Side-chain swaps in a minibinder against lysine-specific demethylase 6A

The target was lysine-specific demethylase 6A from Polyphaga, possibly a single domain of it: MSKTTSRAEDTDDISMTAQELHVLSELDSRQYGFLLLNLPENSKKKALVQKAVKYLQMMVVQARRQQKVQNENEPNNCQMKNISIDPKTWVKLGHFHLLLEDYRKALSAYQMFYKTQAENHWQDTTFLYGLGLVYFHFNAFQW

The starting design was a 64-residue minibinder: MSKEEKRKKFLKELKENVESIRSDLRENPDLFGDPTDEAIDKILKVYIDFSFFKFEEYIKELEQ

Here is the predicted structure of the unmutated complex.
């Protein structure tokens, strides 16, 4: 008798090795100004950070698609839990955009973290540090 | 054009920017959440410290 496998995954073709994930896990707002991704010697790490941004954005898109399909198939009278993403997805997007010096996108990602983690994000020191740096770039001095 | 005049201008702008950022954080909860006063102070400390660092860098470049 054959058994049905419980596999229901629409996987993206973006993949990362364990070493790549380890390198990324060490990166947050505190490397800003020390890790200069635009220097030629950092081109490989810059490409890795850009790949991570694409991957995390894909996860957000997939979660929104699953939520949209679920809402259309099941009316509001059947209270369905929203499809959630890892709350740290937004803060990691913020950190990676900051390290890429993409300050507008960093701000947008940090704002989404505010909206999704209101009770706990004020305790995240790397989030607060990154947001302060973004504020510097949007309130720069003219010398 | 003196260093003293530049320093006075920087401190005035810094004070104005700090209060503008504080107001943005308190008055726009739909954009920034509802931060505690402690969180606002930590964000502002980062802004202030980095602003002084960049100002000191600017002054040093003028001395060359």

All structures and effects on binding were computed predictions, not measurements.

The first candidate, F52N, had higher predicted affinity than the starting design and became the running best. Position 52, in the binder's second helix, made no steady target contact as either residue. Elsewhere, binder Ala39 gained contact with target Leu128 and binder Phe50 with target Tyr129, while other contacts were lost. These shifts did not clearly explain the gain.

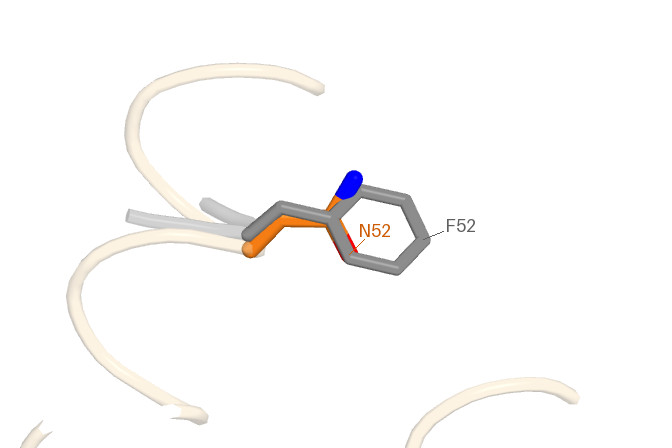
F52N is shown with the old side chain gray and the new one orange; target residues, blue in close-ups, are too distant to be drawn. The close-ups each come from a single predicted structure, whose polar contacts are dashed; the discussion ignores those that don't recur across predictions.

With S2T+L31E+I43V, predicted affinity was lower than for the running best. Binder position 2 stayed off the interface, and Val43 in the second helix kept isoleucine's contacts with target Leu128 and Leu131. Binder loop residue 31 still grazed target Gln111 and Tyr114, and now Lys115. Replacing its hydrophobic side chain with a charged one may have been costly, but the swaps were not separated.

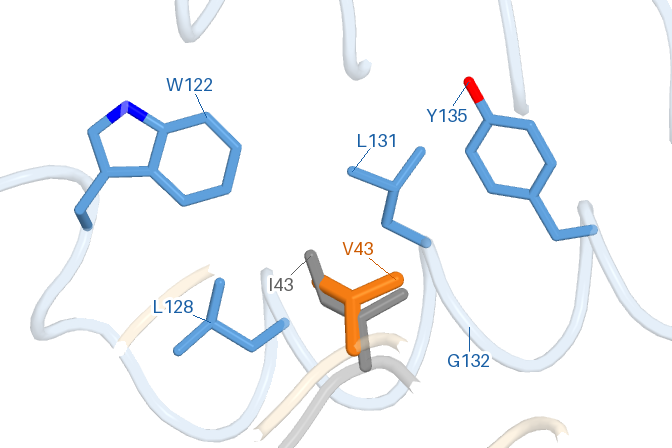
I43V is shown with target Trp122, Leu128, Leu131, Gly132 and Tyr135.

I43V alone left predicted affinity essentially unchanged and was not kept. Valine, one carbon smaller than isoleucine, still rested against target Leu128 and Leu131. The preceding loss therefore probably involved S2T or L31E.

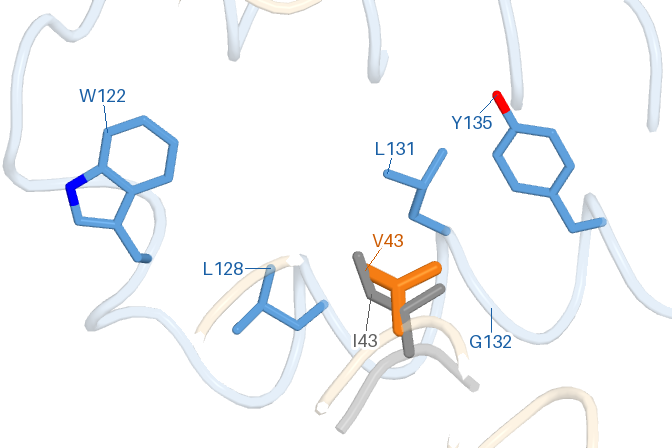
The single swap I43V appears among target Trp122, Leu128, Leu131, Gly132 and Tyr135.

Predicted affinity was much lower with S51D. Ser51, in the binder's second helix, had lain against target Phe136 and Phe141, whereas the variant could not be placed reliably on the target. Burying a charged carboxylate between aromatic rings would strip it of water without compensation, a plausible cause.

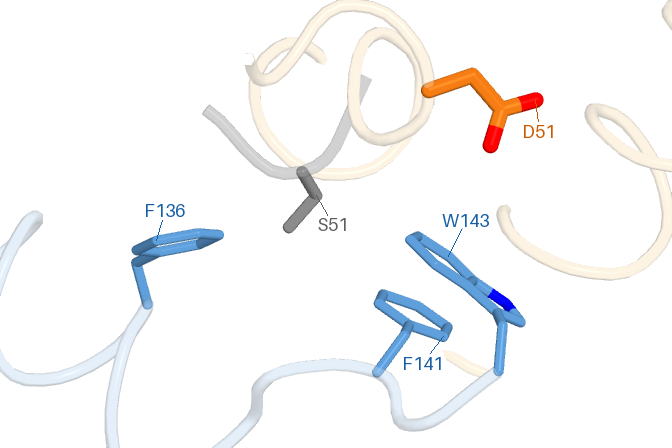
S51D is laid onto the earlier design's pose beside target Phe136, Phe141 and Trp143.

E13Y+L14Y+F55S also gave much lower predicted affinity. In the binder's first helix, Glu13 and Leu14 had both touched target Phe141. Tyr13 instead hydrogen-bonded to target Asn139 and Gln142, and Tyr14 met target Phe136 and Asn139. In the second helix, Ser55 lost phenylalanine's contact with target Trp143, and binder Tyr47 traded its hydrogen bond to the Asn139 backbone for another to that residue. The new polar contacts apparently could not replace coverage of the target's aromatic rings.

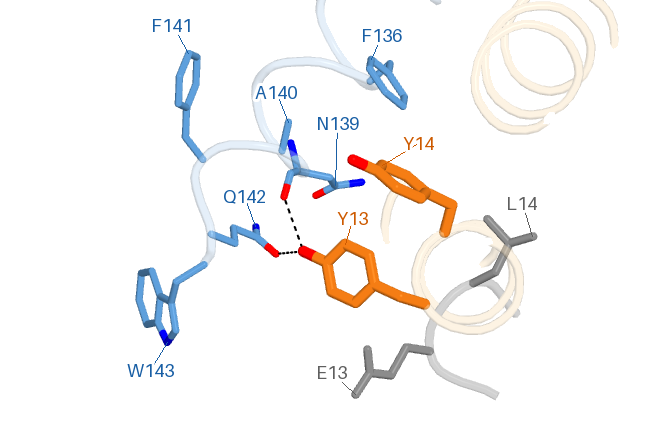
E13Y and L14Y are shown with target Phe136, Asn139, Phe141, Gln142 and Trp143.

For S2T+D34E, predicted affinity was higher, and both swaps joined F52N in the running best. Binder Thr2 made no steady target contact, and loop residue Glu34 only brushed target Trp122, as aspartate had. The contacts did not explain the improvement, and neither conservative swap could be credited alone.

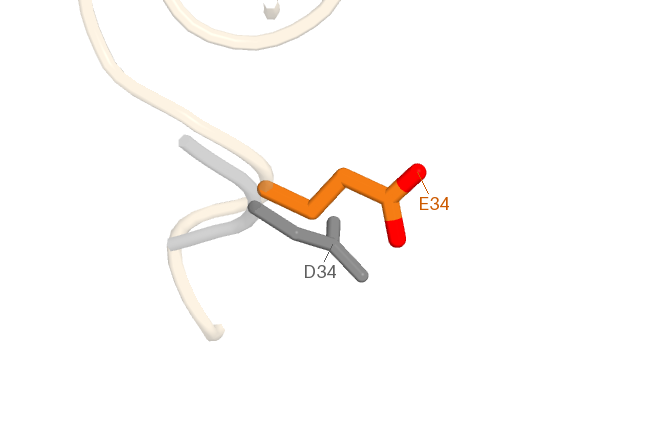
D34E is shown with no target residue near enough to be drawn.

Y47F+S51G lowered predicted affinity relative to the new running best. Binder Phe47 kept tyrosine's contacts with target Tyr135, Phe136 and Asn139 and added Phe141, but lacked the hydroxyl to hydrogen-bond with the Asn139 backbone. Binder Gly51 lost target Phe141 and scarcely reached Phe136. The missing bond, the emptied space or glycine's tendency to loosen helices could each have outweighed new hydrogen bonds from the first helix to target Gln142.

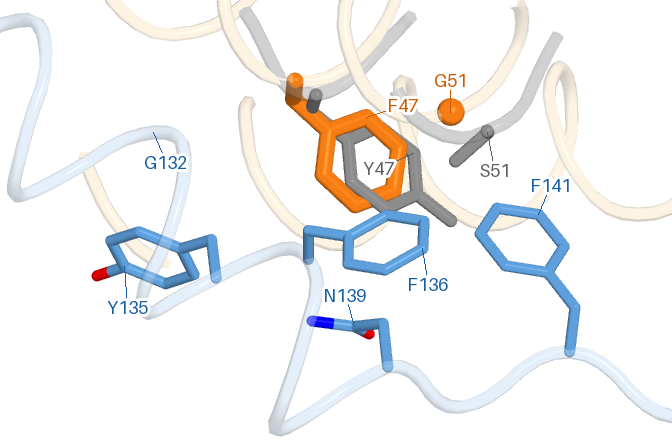
Y47F and S51G appear with target Gly132, Tyr135, Phe136, Asn139 and Phe141.

The candidate Y47V+S51V+Y58F had much lower predicted affinity. Binder Val47 touched target Gly132 and Phe136 but gave up Tyr135 and Asn139, including the backbone hydrogen bond. Binder Val51 exchanged target Phe141 for Trp143, with which binder Phe58 no longer made steady contact. Removing the large ring at position 47 from the middle of the interface was a likely contributor, although it was not tested alone.

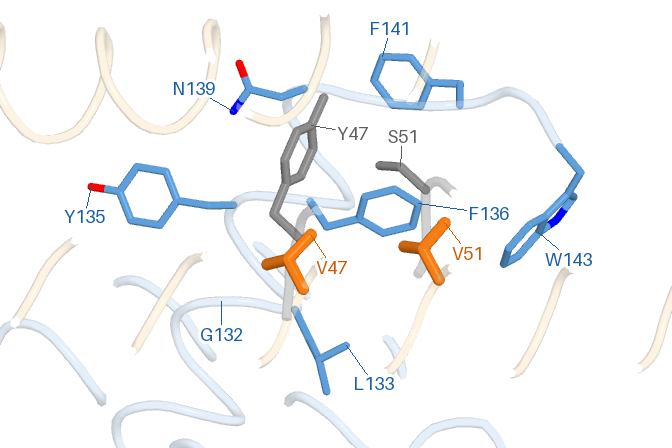
Y47V and S51V are shown with target Gly132, Tyr135, Phe136, Asn139, Phe141 and Trp143.

I43A+V46L+F50H likewise left predicted affinity much lower, and no reliable bound arrangement emerged. The original residues formed a hydrophobic stripe along the binder's second helix: Ile43 met target Leu128 and Leu131, Val46 met target Tyr129, Gly132 and Leu133, and Phe50 met target Tyr32, Tyr129, Leu133 and Phe136. Shrinking the first, enlarging the second and making the third more polar presumably spoiled that fit.

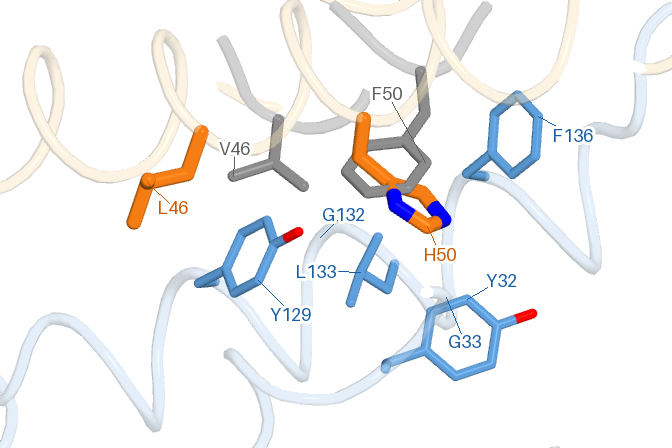
F50H and V46L are shown with target Tyr32, Gly33, Tyr129, Gly132, Leu133 and Phe136.

After K54L, predicted affinity was much lower. Lys54, in the binder's second helix, had spanned target Phe136 and Trp143, while leucine reached only Phe136. The binder's loop also lost contacts with target Tyr114, Trp122 and Leu131. Lysine can lay its long chain across aromatic rings and attract their faces with its positive charge, which may be why a shorter, more hydrophobic residue was a poor substitute.

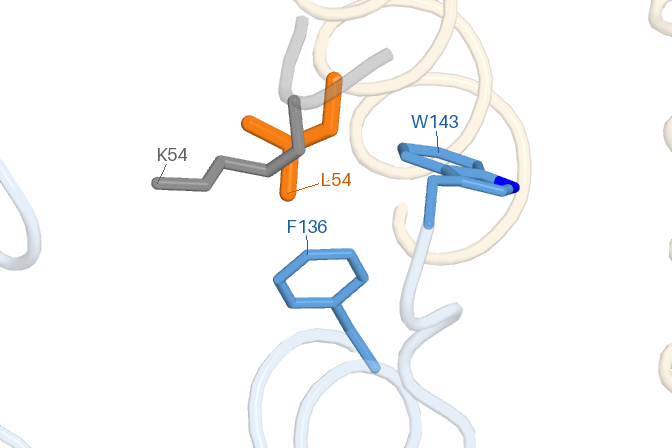
K54L appears beside target Phe136 and Trp143.

F50Y made no appreciable difference to predicted affinity, so the running best stood. Binder Tyr50 retained target Tyr32, Leu133 and Phe136 but not Tyr129. Binder Asn17 gained a hydrogen bond to the target Asn139 backbone, while binder Phe32 lost target Trp122 and Leu131. The site seemed to tolerate a hydroxyl on the ring.

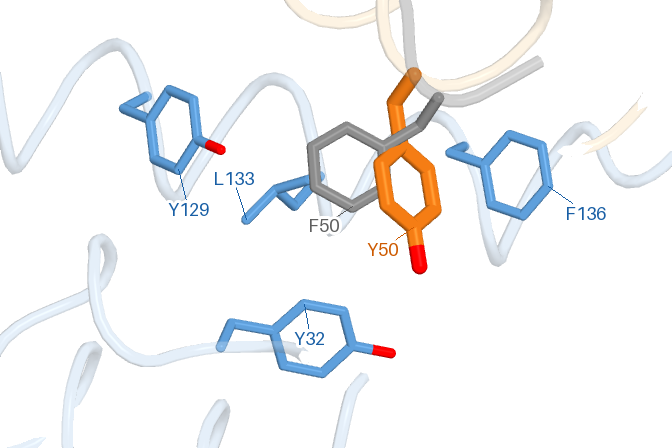
F50Y is shown with target Tyr32, Tyr129, Leu133 and Phe136.

R26E+I43V+F50Y gave higher predicted affinity, and all three swaps entered the running best. Glu26, in the binder's first helix, had no steady target contact, like the arginine before it, and binder Val43 and Tyr50 made the same contacts as when tried singly. In the binder's loop, the backbones of Phe32 and Glu34 gained hydrogen bonds to target Trp122, while Gly33 lost its bond to target Tyr114. Since I43V and F50Y had each been neutral, the gain could have come indirectly from the charge reversal or from the combination.

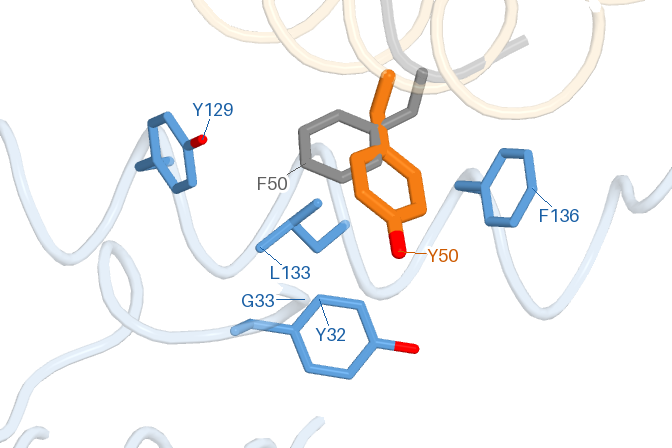
F50Y appears with target Tyr32, Gly33, Tyr129, Leu133 and Phe136.

Against this running best, E13I+D30E had much lower predicted affinity. Binder Ile13 still touched target Phe141, and binder loop residue 30 still skimmed target Tyr114 and Lys115. However, binder Glu34 lost its backbone hydrogen bond to target Trp122, and binder Tyr47 lost contact with target Phe141. The damage may have been indirect, as contacts at the swapped positions did not account for it.

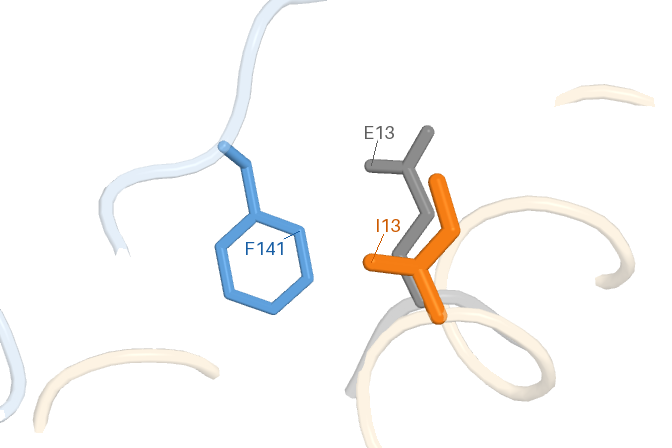
E13I is shown next to target Phe141.

Predicted affinity was lower with L31E alone. The binder's loop residue exchanged marginal contacts with target Gln111 and Tyr114 for an equally marginal one with Lys115. Its neighbor Phe32 lost target Leu107 and Tyr110 and a backbone hydrogen bond to target His121. Leucine may thus have helped seat the loop, which would also fit the loss with S2T+L31E+I43V.

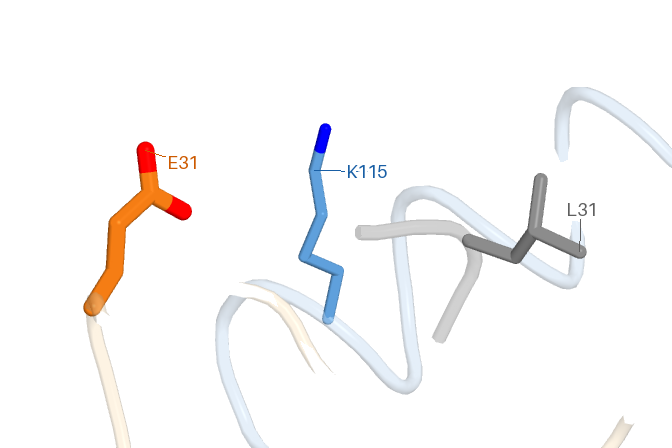
L31E is shown near target Lys115, with the old binder laid onto the new pose.

Y58F left predicted affinity about the same and was not adopted. Either ring, near the end of the binder's second helix, lay against target Trp143, so the hydroxyl appeared dispensable. This suggested that the valines had mattered more in Y47V+S51V+Y58F.

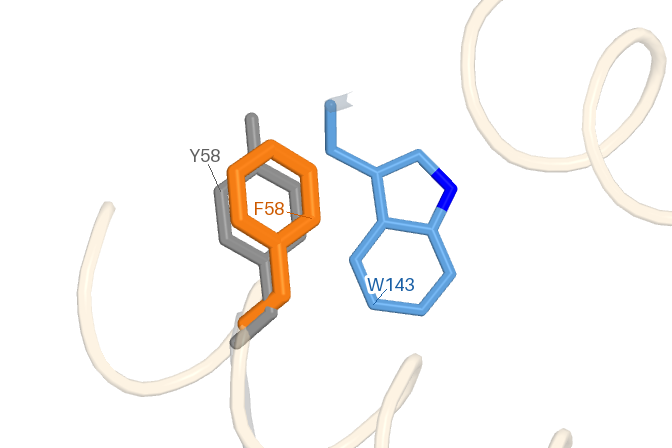
Y58F appears beside target Trp143.

E34A resulted in lower predicted affinity. Binder residue 34 lost its backbone hydrogen bond to target Trp122 and only grazed target Tyr114. Binder Phe32 and Pro35 settled against that tyrosine, and Phe32 lost target Leu107, Tyr110 and His121. Because alanine has the same backbone groups, the glutamate side chain probably acted by influencing the loop's shape.

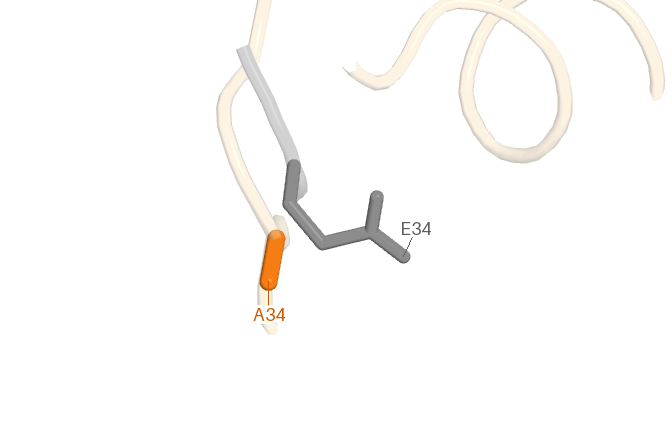
E34A is shown with the old binder laid onto the new pose and no target residue close enough to be drawn.

The best design overall carried S2T+R26E+D34E+I43V+F50Y+F52N and had a confidently modelled interface, with much higher predicted affinity than the start. Its sequence was: MTKEEKRKKFLKELKENVESIRSDLEENPDLFGEPTDEAIDKVLKVYIDYSNFKFEEYIKELEQ

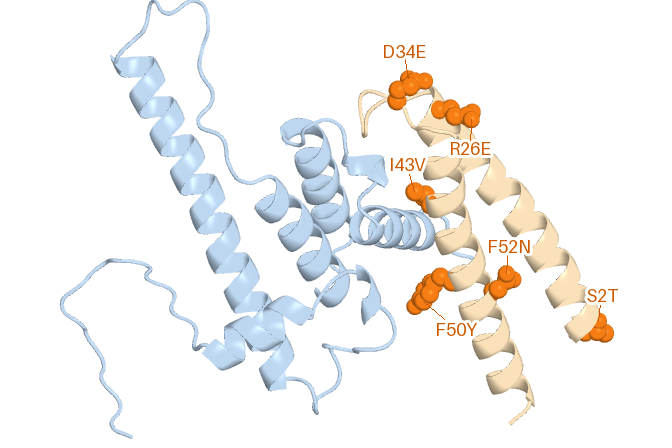
The whole final complex is shown with the target pale blue, the binder pale orange and side chains that differ from the start as orange spheres.

The predictions favored a binder whose second helix covered the target's hydrophobic surface from Leu128 to Trp143. On the binder, that meant isoleucine or valine at 43, the retained valine at 46, and phenylalanine or tyrosine at 50. Tyrosine suited position 47, offering both a ring and a hydrogen bond to the target Asn139 backbone, while small, uncharged serine suited 51 and long, positive lysine suited 54. Aromatic residues at binder positions 55 and 58 covered target Trp143, and binder Phe10, Glu13 and Leu14 surrounded target Phe141, although several of these positions were changed only in groups or not at all.

The favored designs also seated binder Phe32 against target Leu107, Tyr110 and Trp122, apparently helped by binder Leu31 and Glu34. The predictions disfavored aspartate at binder position 51, leucine at 54, glutamate at 31 and alanine at 34, along with combinations that replaced Tyr47 or Glu13 or reshaped the hydrophobic stripe. Every predicted gain preserved the character of the central contacts and included a swap at a position with no steady target contact.